# Shaping a nanobody against a Cyclobacteriaceae phage protein

An isoleucine offers its oily side chain from a helical surface otherwise rich in glutamates and aspartates. This surface belongs to our target, a phage protein from Cyclobacteriaceae, and the binder is a nanobody. Every structure and every change in binding here comes from computation, with nothing measured at the bench.

Target sequence: MISEKELKELKARLPYGYFKKTIEKSGMSERSVAYFFSGQSYNLDIHAAAIQVADEYEELKAVKLKRKNAVSHG

Starting nanobody: QVQLAESGGGLVQPGGSLRLSCSASGGSSRIVYWGWYRQAPGKQRELVASILGYRSPRTNYADSVKGRFTISRDNVEKRVYLEMNNLKPEDTAVYYCNARRNSVDYWGQGTQVTVSS

In silico complex, binder last:
């Protein structure tokens, strides 16, 4: 289960286009994913997919920051 | 293809401790979800503990094991652990490692944990 607070925190981590990305990674219907993000239902595959989207986005941002810092020193 | 291998099971007396380990091989990307499940003879497989995400992981425990079991992960080594303390006869089961990625479930072969005097 996911709390309202936890769901809000997850949504704050997600990139533009997260809804479509979550559908793709979970293999679940648009309706099921919408119900998850509205807090009306819980599904582990959707939750895990959303976490994966968020984690990958944060990794991408971290890589870009390292690349930017390396160029400024080099 | 992700392949999972459990270890650390065995025979232990009530009140004792065990640490289960599970490693993943064959996949290139990170495992988002790890779970430990157990199945006693004649019973359905049940969730014992899970850990979801790797940057800000969320853990969950069955009520019967809260305060006694701890799940943790090592993202570099692609491993998950279950530290089991104050073991009881009712903890006797085959313990299975589970991982999920892109809605695909991967399961280990299971490791027997027996708690008996």
């Amino acid at each position: 289960m996911i709390s309202e607070k936890e769901l809000k925190e997850l949504k704050a981590r997600l990139p533009y286009g997260y809804f479509k990305k979550t559908i793709e990674k979970s293999g679940m219907s648009e309706r099921s994913v919408a119900y998850f993000f509205s807090g009306q239902s819980y599904n582990l595959d959707i939750h895990a997919a959303a976490i994966q989207v968020a984690d990958e986005y944060e990794e991408l941002k971290a890589v870009k920051l390292k690349r930017k810092n390396a160029v400024s020193h080099g | 293809q992700v392949q999972l291998a459990e270890s650390g099971g065995g025979l232990v007396q009530p009140g004792g401790s065990l640490r289960l380990s599970c490693s993943a091989s064959g996949g290139s990307s990170r495992i988002v979800y790890w779970g430990w499940y157990r199945q006693a003879p004649g019973k359905q497989r049940e969730l014992v503990a899970s850990i979801l995400g790797y940057r800000s992981p969320r853990t969950n425990y069955a009520d019967s094991v809260k305060g006694r079991f701890t799940i943790s992960r090592d993202n570099v080594e692609k491993r998950v652990y279950l530290e089991m303390n104050n073991l009881k006869p009712e903890d006797t089961a085959v313990y299975y490692c589970n991982a999920r990625r892109n809605s695909v479930d991967y399961w280990g072969q299971g490791t027997q944990v027996t708690v008996s005097s």

Numbering runs sequentially along each chain, without an antibody scheme. All replacements are in the binder, and each variant is made from and compared with the baseline, the best design so far.

## R100Q

Arg100, in the binder's CDR3 loop, forms a salt bridge with target Asp45. Can neutral glutamine stand in?

Prediction: The effect is negative. No reliable pose emerges, plausibly because glutamine cannot supply the charge that pairs with Asp45.

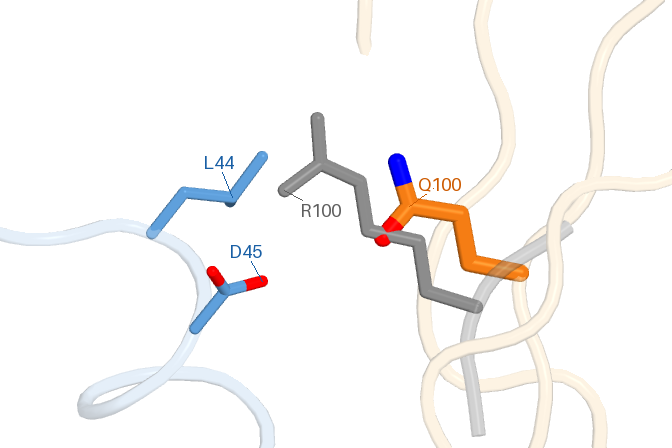
R100Q beside target Leu44 and Asp45, with the old side chain gray, the new one orange and target residues blue. Dashes in these pictures mark polar contacts in a single prediction; the text counts only contacts that most of the models share.

## N102L

Asn102 in CDR3 hydrogen-bonds to target Gln52. What happens with leucine, whose side chain cannot?

Prediction: Leucine is tolerated, and the baseline stays. It only grazes target Lys25, Ser26 and Asp45, while binder Ser103 trades its contacts with Ser26 for a hydrogen bond to Asp45. The bond to Gln52 appears dispensable here.

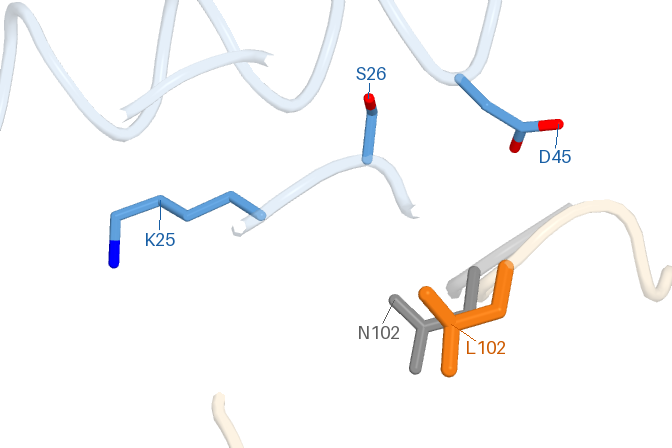
N102L near target Lys25, Ser26 and Asp45, with the old binder laid onto the new pose.

## R30S and G53V

Arg30 in CDR1 rests against target Glu59 in a salt bridge, and Gly53 in CDR2 brushes target Ile51 and Asp55. What if the first shrinks and the second grows?

Prediction: This is a poorer predicted binder, with no dependable pose. The lost charge, the added bulk or both could be responsible.

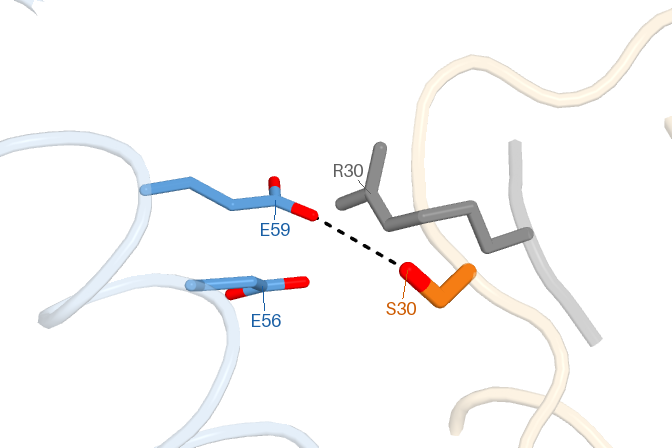
R30S with target Glu56 and Glu59.

## L52M

Leu52 in CDR2 lies against target His47, Ala48 and Ile51. How does unbranched methionine compare?

Prediction: The effect is positive, and Met52 enters the baseline. It touches the same residues, and its flexibility may let it fit them better. Meanwhile, binder Asn102 loses its bond to target Gln52, and binder Ser103 its packing against target Ser26.

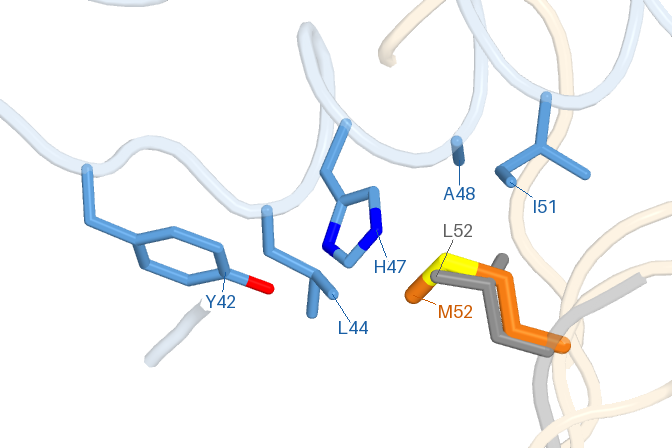
L52M with target His47, Ala48 and Ile51.

## M52I and R101Q

Met52 covers that same target patch, while Arg101 in CDR3 has no lasting contact. What do isoleucine and glutamine bring?

Prediction: Together they are damaging. Ile52 keeps the patch, but contacts shift nearby: binder Arg55 loses its salt bridge to target Glu58 and gains a backbone hydrogen bond to target Asp55, against which binder Tyr54 no longer rests. Isoleucine's branching may disturb CDR2, though R101Q could equally contribute.

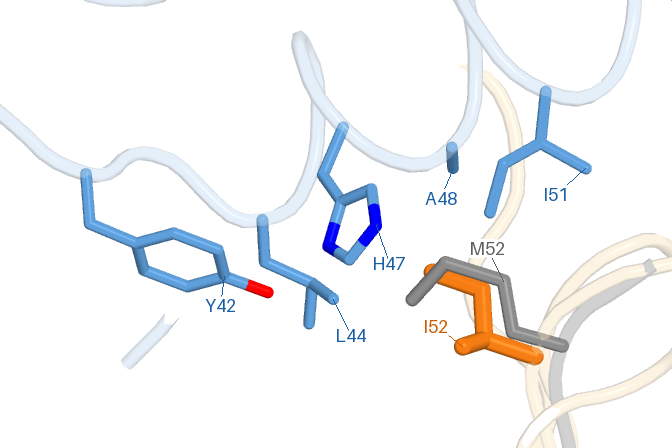
M52I with target His47, Ala48 and Ile51.

## N102D and S103G

In CDR3, Asn102 now grazes target Lys25 and Gln52, while Ser103 bonds to the backbone of target Ser26 and leans on Asp45. How does an aspartate-glycine pair fare?

Prediction: The effect is neutral, so the pair is not kept. Asp102 makes a salt bridge with target Lys25 and hydrogen bonds with Gln52, and Gly103 bonds to Lys25 backbone to backbone. These gains may simply offset the serine's lost contacts.

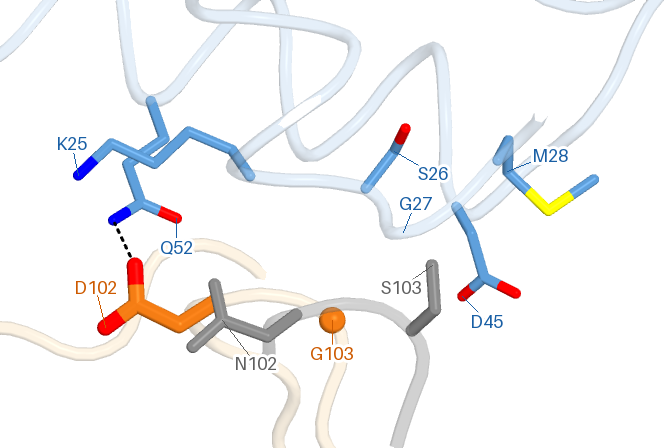
N102D and S103G with target Lys25, Ser26, Asp45 and Gln52.

## N102D

Suppose Asn102, lightly touching target Lys25 and Gln52, becomes aspartate while Ser103 stays. What follows?

Prediction: The variant is a poorer predicted binder, and its placement is uncertain. Comparison with the previous variant suggests that aspartate here needs the backbone freedom of a neighbouring glycine.

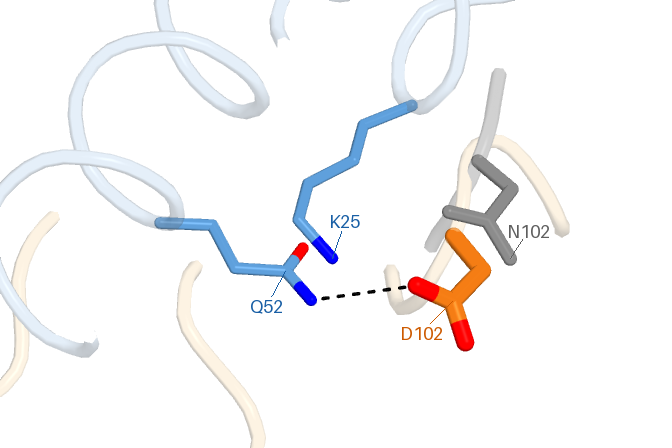
N102D with target Lys25 and Gln52.

## R55A

Arg55 in CDR2 lies along target Asp55 and Glu58, forming a salt bridge with the latter. What does trimming it to alanine do?

Prediction: The trim is damaging, and no trustworthy pose results. Alanine probably lacks the reach and charge that suit this acidic stretch.

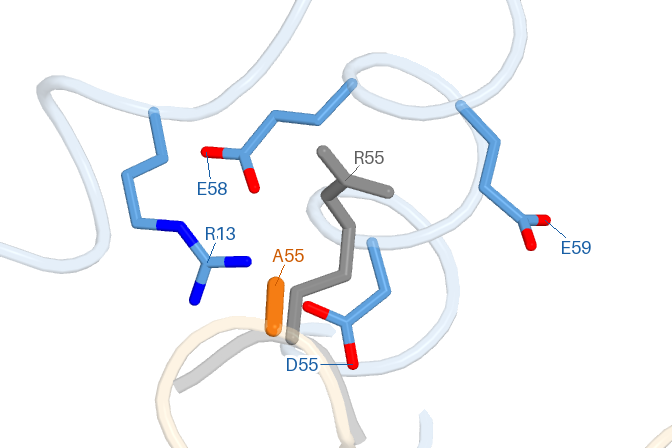
R55A laid onto the earlier design's pose, near target Asp55, Glu58 and Glu59.

## G53F

Gly53 in CDR2 makes only glancing contact with target Ile51 and Asp55. What about a phenylalanine ring here?

Prediction: The effect is strongly negative, with no convincing pose. There may be no room for a ring, or the loop may need a backbone shape that glycine adopts most easily.

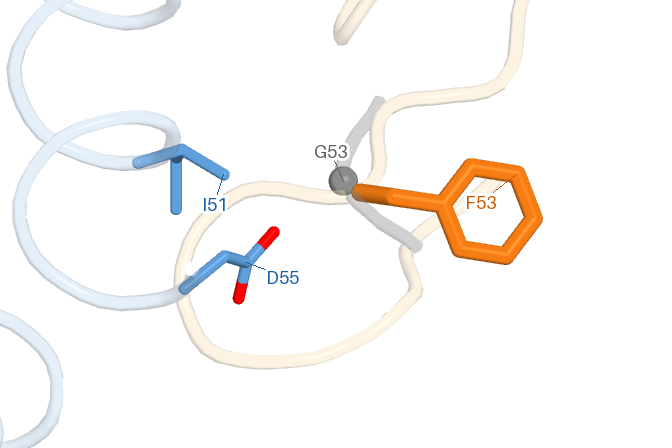
G53F laid onto the earlier design's pose, near target Ile51 and Asp55.

## R101Q and N102D

Arg101 has no steady partner, and Asn102 skims target Lys25 and Gln52. What if CDR3 loses a positive charge and gains a negative one?

Prediction: The combination is damaging and leaves the pose unresolved. A more negative loop may suit this acidic target poorly, but N102D already hurts alone, so glutamine's share is unclear.

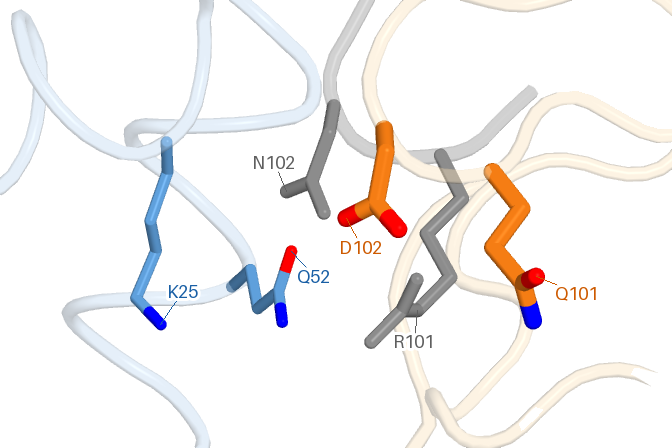
R101Q and N102D with target Lys25 and Gln52.

## V32T and S103G

Val32 in CDR1 nestles against target Ala48, Ile51 and Gln52, and Ser103 contacts target Ser26 and Asp45. How do threonine and glycine compare?

Prediction: They give a far poorer predicted binder, without a reliable pose. A hydroxyl on the nonpolar patch may be costly, as may losing the serine's contacts, and this variant cannot separate the two.

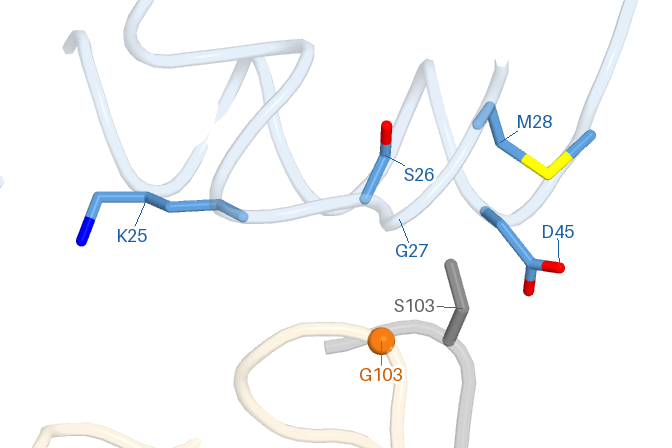
S103G with target Lys25, Ser26 and Asp45.

## D105N

Asp105 in CDR3 makes no consistent contact with the target. Does removing its charge matter?

Prediction: The replacement is advantageous and joins the baseline. Asn105 has no steady partner either. Elsewhere, binder Arg58 gains a salt bridge to target Glu9 and loses its bond to the Met1 backbone, binder Arg55 reaches target Glu59, and binder Ser103 leaves target Asp45. Reduced repulsion from the acidic surface is a plausible cause.

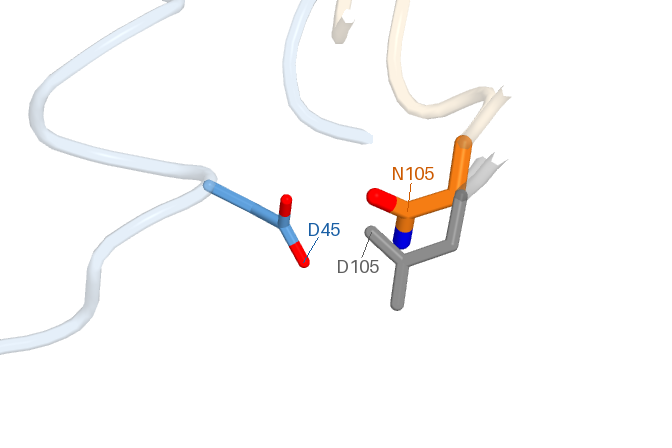
D105N with target Asp45.

## N102D alongside Asn105

In this baseline, Asn102 again hydrogen-bonds to target Gln52. How does aspartate do in this setting?

Prediction: The effect is negative. Asp102 forms a salt bridge with target Lys25 and hydrogen bonds with Gln52, so the contacts do not explain the decline.

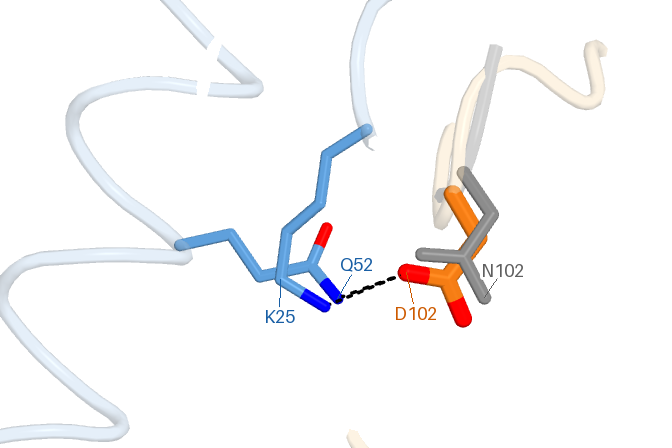
N102D beside target Lys25 and Gln52.

## R100Y

Arg100 rests on target Leu44 and pairs with Asp45. Can an aromatic side chain take its place?

Prediction: Tyrosine is severely damaging, and the complex has no dependable pose. Glutamine and tyrosine both lack a positive charge, which points to the salt bridge as important.

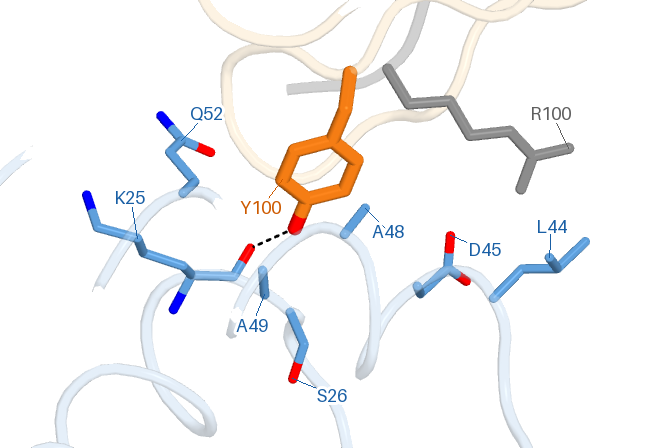
R100Y with target Leu44, Asp45 and Ala48.

## R55H and N102L

Arg55 now stretches across target Asp55, Glu58 and Glu59, and Asn102 bonds to target Gln52. What happens with histidine and leucine?

Prediction: This is a much poorer predicted binder. His55 misses Glu58, Leu102 settles against target Lys25, and binder Tyr54 loses its packing against Asp55. Since N102L is tolerated in the starting design, the shorter, mostly neutral histidine is the likelier cause, though it is not tested alone.

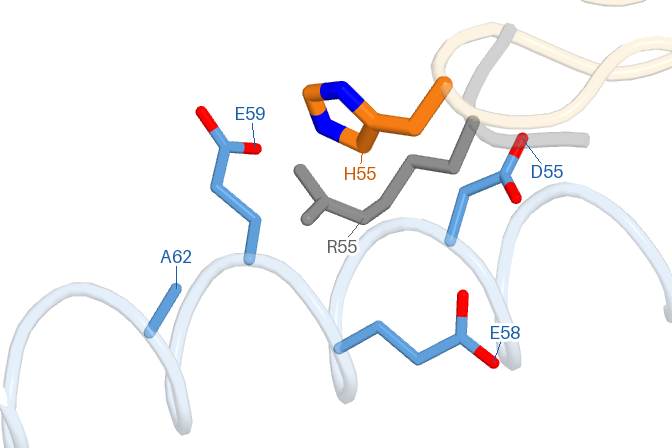
R55H with target Asp55, Glu58 and Glu59.

## G53Y

Gly53 still just brushes target Ile51 and Asp55. Does a ring bearing a hydroxyl behave differently from phenylalanine?

Prediction: The effect is again strongly negative, with no credible pose. Every larger residue tried here accompanies a decline, consistent with tight space or a backbone that needs glycine.

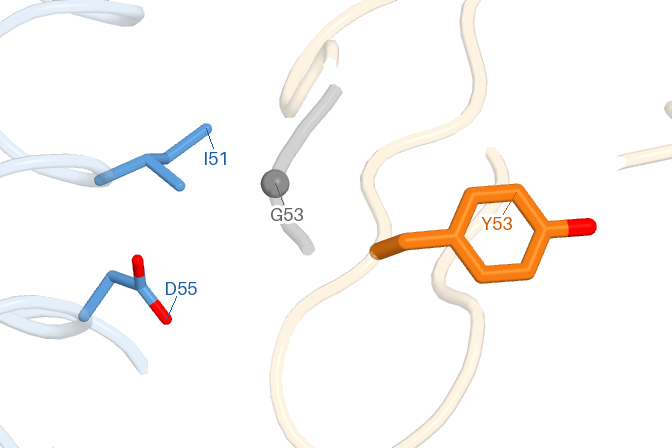
G53Y with target Ile51 and Asp55.

## R101V

Arg101 in CDR3 now lightly touches target Gln52 and Glu56. What does compact, nonpolar valine change?

Prediction: It is highly damaging. Val101 has no steady contact, binder Tyr54 and Arg55 lose their packing against target Asp55, and binder Arg58 loses its bridge to target Glu9. Arginine's faint contacts hardly explain so large an effect; its charge or its influence on loop shape may matter more.

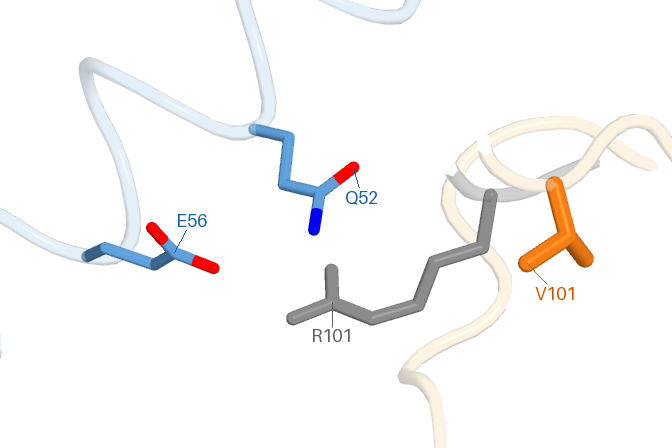
R101V with target Gln52 and Glu56.

## N102D and S103G alongside Asn105

Asn102 bonds to target Gln52, and Ser103 sits against target Ser26. What does the aspartate-glycine pair do on this baseline?

Prediction: It yields a better predicted binder, and both replacements are kept. Asp102 bridges to target Lys25 and hydrogen-bonds to Gln52, despite the like charge of Glu56 nearby. Gly103 bonds to the Lys25 backbone. Glycine again seems to accommodate the aspartate, and the earlier removal of charge at binder position 105 may make a new acid easier to carry.

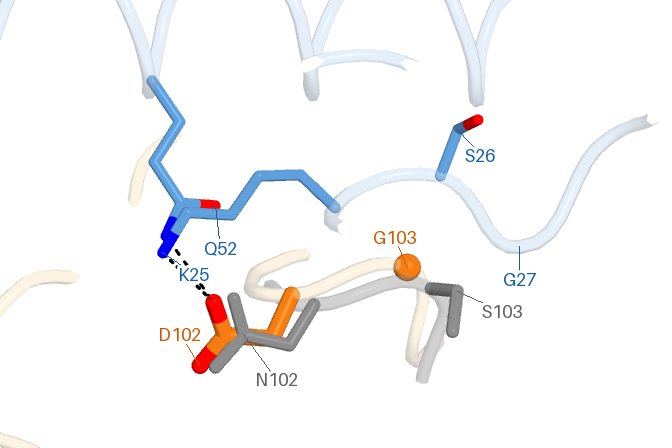
N102D and S103G with target Lys25, Ser26, Gly27 and Gln52.

## L52M, N102D, S103G and D105N together

The best design overall carries these four replacements. It is a far better predicted binder than the start, although confidence in its modelled interface is only moderate.

Final nanobody: QVQLAESGGGLVQPGGSLRLSCSASGGSSRIVYWGWYRQAPGKQRELVASIMGYRSPRTNYADSVKGRFTISRDNVEKRVYLEMNNLKPEDTAVYYCNARRDGVNYWGQGTQVTVSS

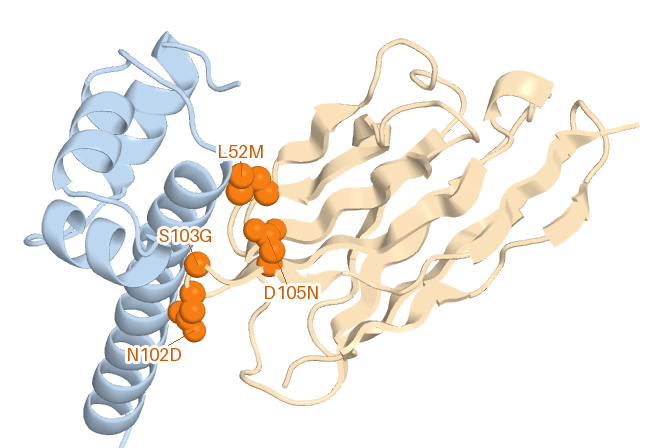
The whole final complex, with the target pale blue, the binder pale orange and side chains that differ from the start as orange spheres.

What does this target want from a binder? The predictions favor nonpolar side chains over target Ala48 and Ile51, supplied by binder Val32 and a flexible Met52, with glycine kept at position 53.

Around that patch they favor long, positive side chains facing the target's acids. Binder Arg100 pairs with Asp45, Arg101 with Glu56, Arg30 with Glu59, and Arg58 with Glu6 and Glu9, while Arg55 lies across Asp55, Glu58 and Glu59. The evidence is firmest for binder positions 55, 100 and 101, each of which is replaced on its own. In CDR3, the predictions also prefer neutral Asn105 and, alongside it, Asp102 with Gly103 to engage target Lys25 and Gln52.

They argue against bulk at binder position 53, removing those arginines, and introducing Asp102 without its neighbouring glycine.